# Mutating a nanobody against a bacterial PTS EIIA protein

The target is a bacterial PTS EIIA type-2 domain-containing protein, possibly just one domain of it. Its binding site combines helices and loops, with hydrophobic side chains lying among charged ones.

Target sequence: MEVKDIVDIDTIKTNMNVKSKEEAIQKLAEVLLANEYITDVEAFLKDIYAREAVGQTGIGNYIAIPHGNSDAVQKVGVAIGITEQEIPWETLDGKGVKGIILFVVPKQNDGSKQHLKLLSLFARKLGNDEVVEKMLMAKNAEDVKAALI

The binder is a 125-residue nanobody, starting as: EVQLLESGGGLVQPGGSLRLSCAASGFTLSYKMMSWVRQAPGKGPEWVSGIMVEIGTGYYARSVKGRFTISRDNSKNTLYLQMNSLRAEDTAVYYCARARSYSRGGTVDDYFDYRGQGTLVTVSS

Numbering is sequential along each chain and follows no antibody scheme. Every structure and binding effect described here is computed rather than measured. Each variant is made from the running best and compared with it, and all mutations are in the binder.

## Phenylalanine in place of Lys32, leucine in place of Tyr59

Do these mutations weaken or strengthen the predicted grip on the target? They weaken it, and the starting design stays.

Originally, Lys32 in CDR1 hydrogen-bonds to the backbone of target Val54. Tyr59 in CDR2 rests against target Ile59, Leu92 and Gly127 and bonds to the backbone of Ala123. Neither new side chain can form hydrogen bonds, which may explain the loss, but the variant cannot be placed reliably on the target, so its contacts are unknown.

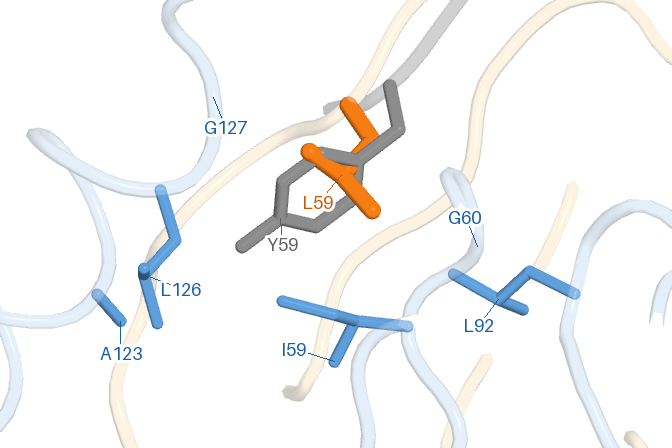
Leucine (orange) in place of Tyr59 (gray) is shown with target residues in blue, including Ile59, Leu92 and Ala123. The close-ups each come from a single predicted structure, whose polar contacts are dashed; the text follows the consensus of the predictions, so the two can differ.

## Arginine in place of Tyr111

Will arginine in place of Tyr111 let the binder engage the target more strongly? Yes, far more strongly in the prediction, and this becomes the running best.

In CDR3, tyrosine lies against target Glu90 and Gly94. Arginine contacts Asp93 and Gly94 and hydrogen-bonds to the Leu92 backbone, while binder Trp47 loses its bond there. A long, positive hydrogen-bond donor plausibly suits this acidic loop. Binder Arg100 also gains a backbone hydrogen bond to target Gln56.

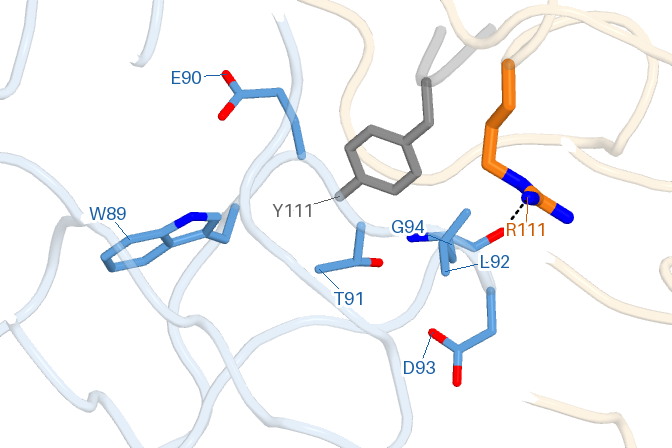
Arginine in place of Tyr111 is shown with target residues Trp89 through Gly94.

## Glutamate in place of Tyr31, threonine in place of Ile55, proline in place of Ser101

Do these mutations make the binder stickier? Yes, it is predicted to be stickier, and all three carry forward.

In CDR1, Glu31 only grazes target Arg51 and Val54, where tyrosine makes fuller contact. In CDR2, Thr55 keeps target Leu119 and adds Ser120, a suitable neighbour for a small polar group. Pro101, like serine, brushes target Ala53 and Glu90, and may stiffen CDR3. This variant cannot separate their contributions.

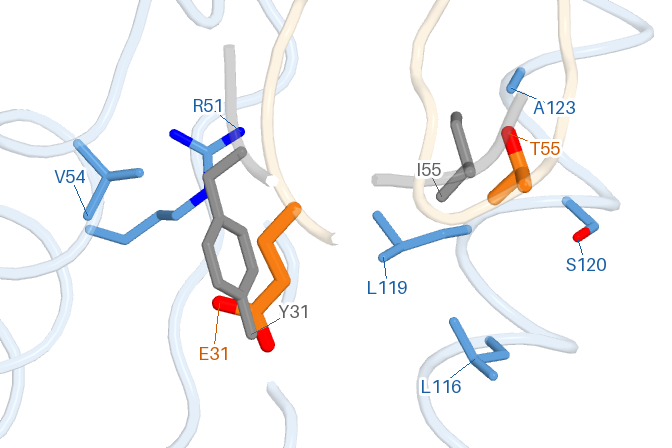
Threonine in place of Ile55 and glutamate in place of Tyr31 appear with target Arg51, Val54, Leu119 and Ser120.

## Tyrosine in place of Arg111

Is the variant with tyrosine in place of Arg111 a stronger binder? No, it is predicted to be much weaker, so arginine stays.

Arginine's hydrogen bonds to the backbone of target Thr91 and Leu92 give way to a ring lying against Glu90 and Gly94. Binder Trp47 and Tyr102 gain bonds to target Leu92 and Glu22, respectively, but these apparently cannot replace arginine's hold on the loop.

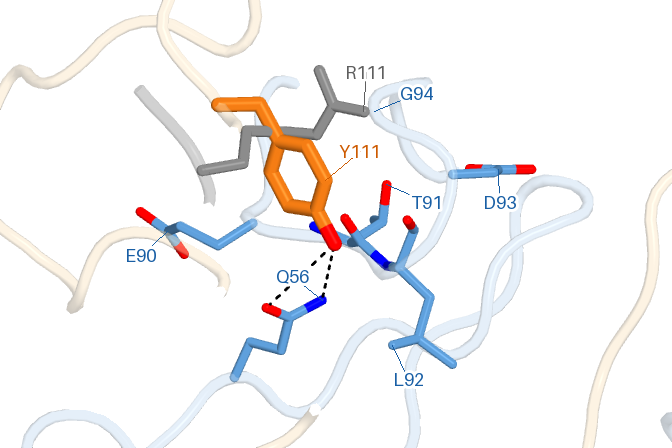
Tyrosine in place of Arg111 is shown with target Gln56 and Glu90 through Gly94.

## Alanine in place of Lys32, valine in place of Thr57, isoleucine in place of Arg104

Would you keep this variant or drop it? Either way, predicted binding hardly shifts, and the running best stands.

Ala32 loses lysine's faint contact with target Val54. Val57 in CDR2 keeps target Ala123 and adds Arg124. Ile104 in CDR3 still meets target Pro88, Trp89 and Glu90, but gives up salt bridges to Glu22 and Glu90 while escaping the like charge of Lys21. These effects may be small or may cancel.

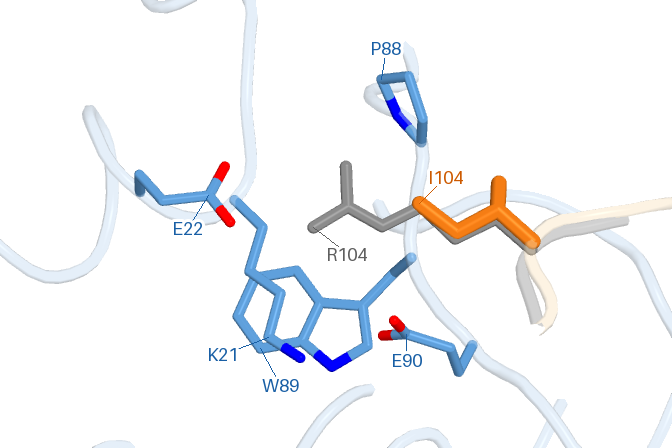
Isoleucine in place of Arg104 appears with target Lys21, Glu22 and Pro88 through Glu90.

## Aspartate in place of Ser35

Suppose aspartate were introduced in place of Ser35: what would happen to binding? It is predicted to weaken sharply, so serine stays.

Both side chains at this CDR1 position only skim target Leu92. The likely cost is a charge left unpaired beside a hydrophobic residue. Elsewhere, binder Tyr59 loses its bond to target Ala123 and its contact with Gly127, and binder Ala99 parts from target Gln56.

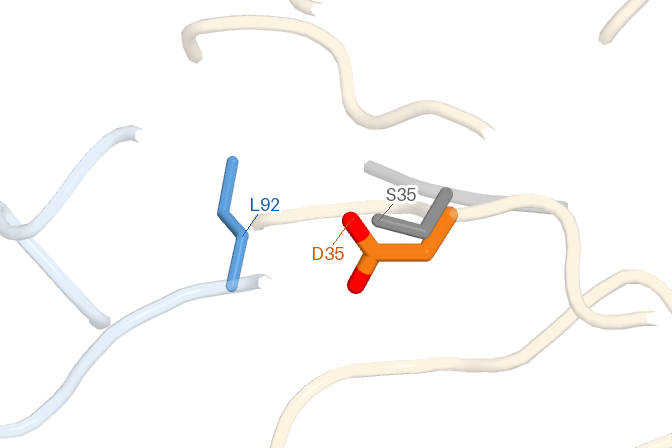
Aspartate in place of Ser35 is shown with target Leu92.

## Histidine in place of Tyr102

Does histidine in place of Tyr102 weaken or strengthen the grip? Neither: the computed grip is essentially unchanged, and tyrosine stays.

Either ring in this CDR3 position leans on target Ala53, suggesting that this small contact does not need tyrosine's size or hydroxyl.

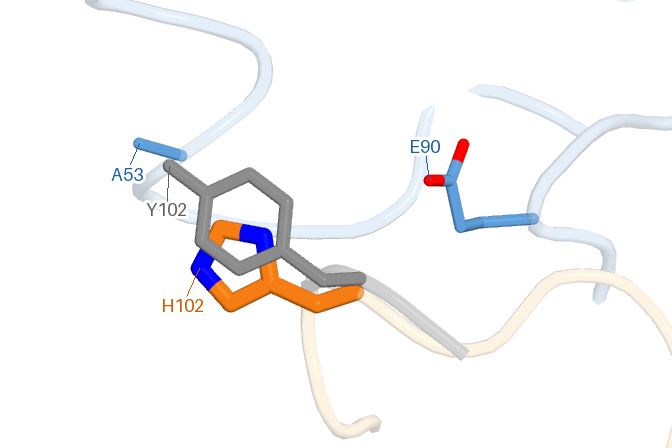
Histidine in place of Tyr102 appears with target Ala53 and Glu90.

## Lysine in place of Thr55, serine in place of Arg100, glycine in place of Arg104

Will these mutations let the binder engage more strongly? No, far less strongly by prediction, and they are discarded.

In the running best, Thr55 touches target Leu119 and Ser120, the backbone of Arg100 bonds to target Gln56, and Arg104 pairs with target Glu22 and Glu90. Lysine might crowd the helix, and serine and glycine might loosen CDR3, but without a trustworthy model of this complex the cause remains open.

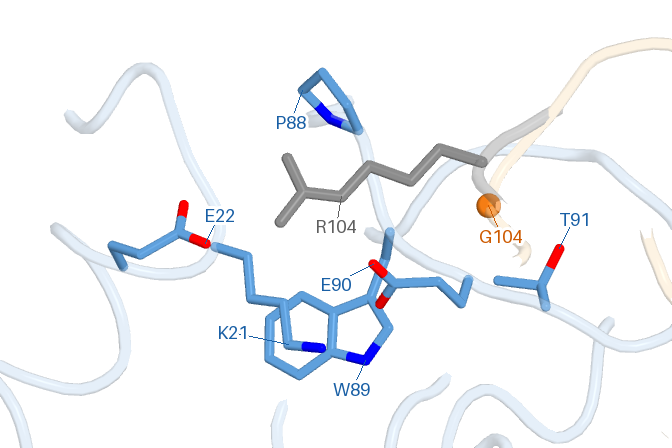
Glycine in place of Arg104, with the variant overlaid on the earlier design's pose, appears with target Lys21, Glu22 and Pro88 through Thr91.

## Tyrosine in place of Glu31

Does tyrosine in place of Glu31 make the binder stickier? No, it is modelled as about equally sticky, and glutamate stays.

Both residues make only glancing contact with target Arg51 and Val54. Since this reversal changes so little, the earlier gain from three mutations probably comes from Thr55, Pro101 or both.

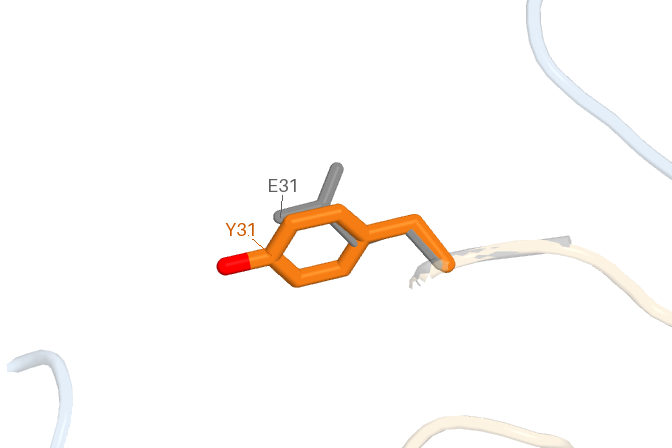
Tyrosine in place of Glu31 is shown with no target residue near enough to draw.

## Glutamate in place of Tyr59, arginine in place of Pro101, threonine in place of Tyr102

Is this variant a stronger binder? No, it is predicted to be weaker and is set aside.

Glu59 retains target Ile59 and Leu92 but loses Gly127 and the Ala123 hydrogen bond. Arg101 gains a bond to the backbone of target Ala53, while Thr102 loses touch with that residue. A charge on the hydrophobic patch is a plausible cause, though it is not isolated here.

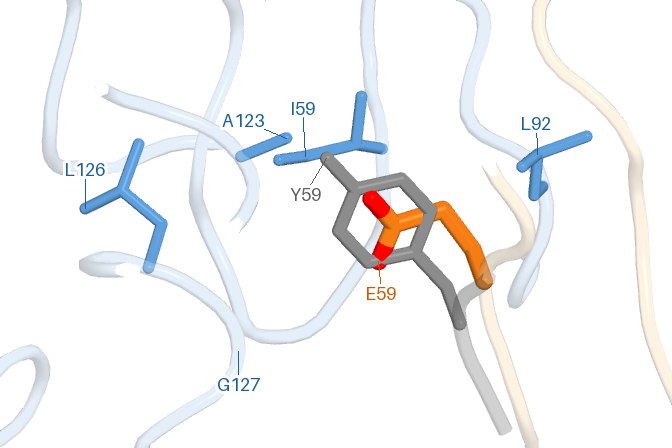
Glutamate in place of Tyr59 appears with target Ile59, Leu92, Ala123 and Gly127.

## Valine in place of Thr57, histidine in place of Ala99

Would you keep this pair or drop it? Keep it; predicted binding improves, making this the running best.

Ala99 in CDR3 simply touches target Gln56, whereas histidine hydrogen-bonds to it and also reaches Leu92. Val57 again adds target Arg124 to its Ala123 contact. Binder Trp47 and Arg111 gain bonds to the backbone of target Leu92 and Asp93, respectively. Valine's presence in an earlier neutral variant hints that histidine matters more, but neither is tested alone.

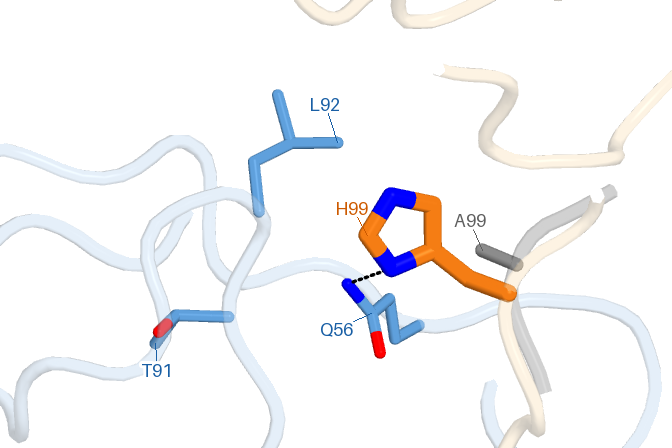
Histidine in place of Ala99 is shown with target Gln56, Thr91 and Leu92.

## Glutamate in place of Tyr59

Suppose glutamate alone were introduced in place of Tyr59: what would happen? Binding would be expected to weaken greatly, so tyrosine stays.

The ring's contacts with target Ile59, Leu92 and Gly127 vanish, along with the Ala123 hydrogen bond. Glutamate instead meets target Gly60 and lies near the negative Asp93. Lost packing and charge repulsion probably both contribute.

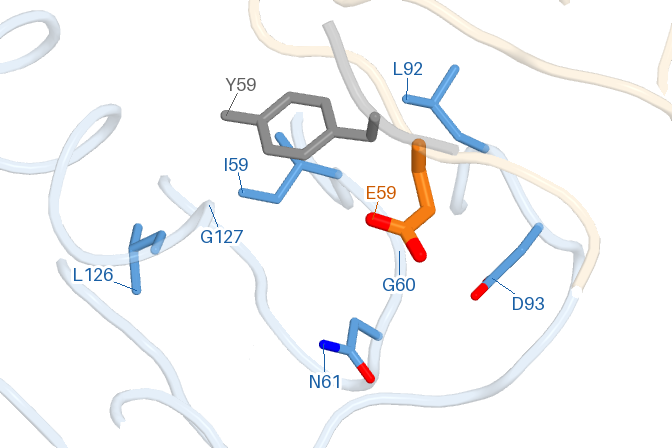
Glutamate in place of Tyr59 appears with target Ile59, Gly60, Leu92 and Asp93.

## Arginine in place of Tyr59, phenylalanine in place of Tyr102, serine in place of Arg104

Do these mutations weaken or strengthen the grip? They weaken the modelled grip, and none is kept.

Arg59 still contacts target Ile59 and Leu92, but trades Gly127 and the Ala123 bond for bonds to the backbone of Ile59 and Leu126. Phe102 preserves the contact with target Ala53, while Ser104 loses all of arginine's steady contacts. The new hydrogen bonds apparently do not repay the losses at position 59, position 104 or both.

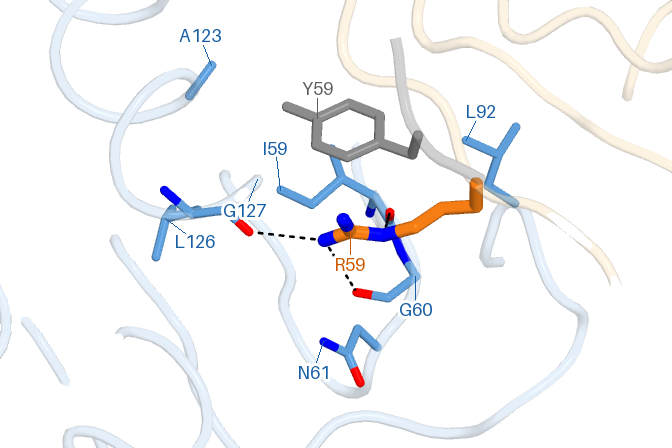
Arginine in place of Tyr59 is shown with target Ile59, Leu92, Ala123 and Leu126.

## Histidine in place of Met33, isoleucine in place of Tyr59

Will this pair let the binder engage more strongly? No, less strongly in the prediction, and the running best stands.

In CDR1, His33 keeps target Gln56 and Leu92, exchanges target Thr57 for Gly55, and bonds to the Gln56 backbone. Nearby, binder Lys32 loses its bond to target Val54. Of tyrosine's partners, isoleucine retains only target Ile59. Hydrophobicity alone may be insufficient there, although either mutation could be responsible.

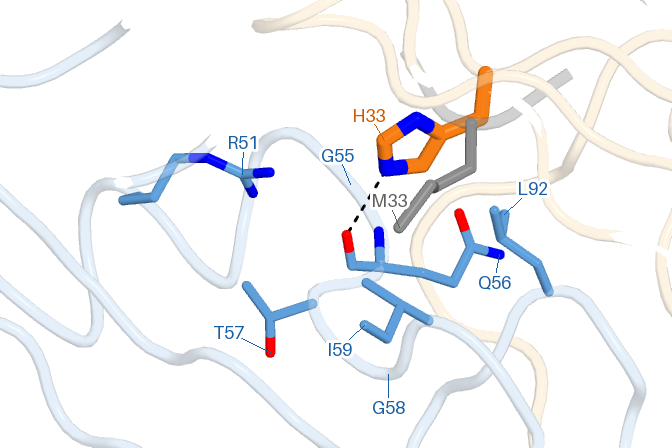
Histidine in place of Met33 appears with target Gly55, Gln56, Thr57 and Leu92.

## Valine in place of Met33, histidine in place of Tyr102, threonine in place of Arg104

Do these mutations make the binder stickier? No, it is predicted to be about equally sticky, and they are not adopted.

The shorter Val33 keeps target Gln56 and adds Gly55 but leaves target Thr57 and Leu92. Binder Met52 picks up both, perhaps compensating. His102 still meets target Ala53, and Thr104 touches target Trp89 and Glu90 without arginine's salt bridges.

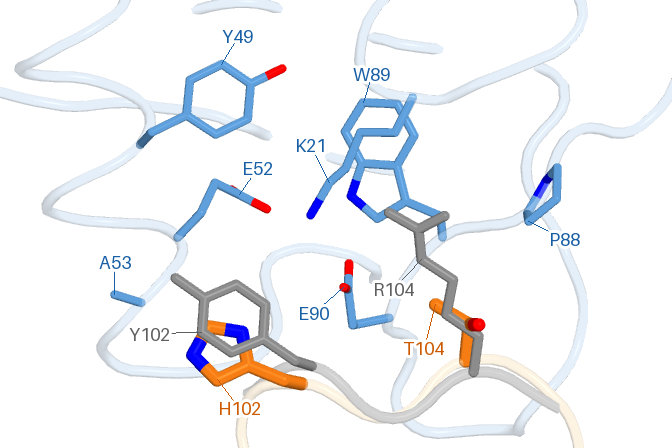
Threonine in place of Arg104 and histidine in place of Tyr102 appear with target Ala53, Trp89 and Glu90.

## Threonine in place of Arg104

Is the variant with only threonine in place of Arg104 a stronger binder? No, it is computed to bind about as well, and arginine stays.

Threonine retains target Trp89 and Glu90 but loses Pro88 and the salt bridges to Glu22 and Glu90. Those bridges may be worth little overall because they also hold arginine near the positive target Lys21.

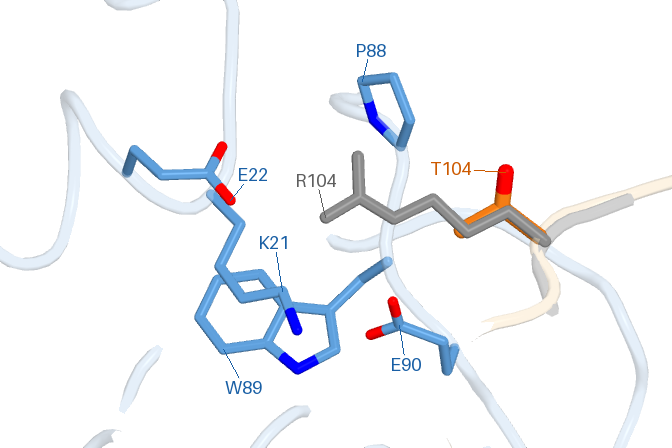
Threonine in place of Arg104 is shown with target Lys21, Glu22, Trp89 and Glu90.

## The resulting design and what the target favors

The best design has glutamate in place of Tyr31, threonine in place of Ile55, valine in place of Thr57, histidine in place of Ala99, proline in place of Ser101 and arginine in place of Tyr111. It is predicted to bind far better than the start, with a confidently modelled interface.

Final sequence: EVQLLESGGGLVQPGGSLRLSCAASGFTLSEKMMSWVRQAPGKGPEWVSGIMVETGVGYYARSVKGRFTISRDNSKNTLYLQMNSLRAEDTAVYYCARHRPYSRGGTVDDRFDYRGQGTLVTVSS

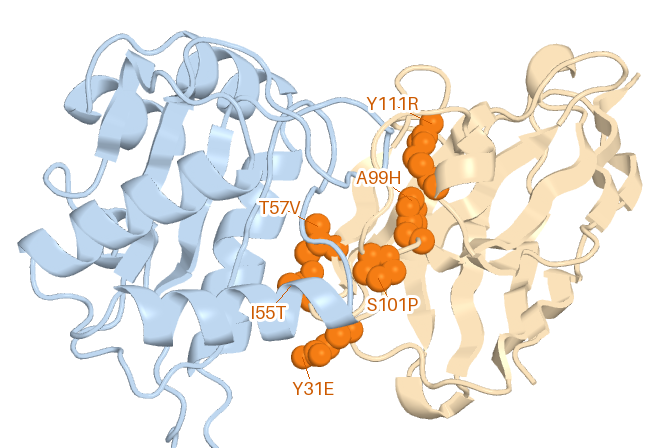
The whole final complex shows the target in pale blue and the binder in pale orange, with side chains that differ from the start as orange spheres.

Above all, the predictions favor a binder that surrounds target Leu92. At binder position 111 they prefer arginine, which donates hydrogen bonds to that acidic loop's backbone. At position 59 they prefer tyrosine, which covers target Ile59 and Leu92 while bonding to Ala123; every variant replacing it fares worse.

Binder His99 with Val57 is favored as a pair, offering a hydrogen-bonding ring at target Gln56 and a small hydrophobic group against the helix. Binder Thr55 and Pro101 likewise have only joint support. Binder Trp47 and Met52 supply hydrophobic contacts, and Glu54 and Lys65 form salt bridges with target Arg51 and Asp129, though none of these four is tested.

Binder positions 31, 102 and 104 tolerate at least some substitution. The predictions argue most clearly against giving up Arg111 for tyrosine and against placing a negative charge at binder position 35 or 59, near target Leu92.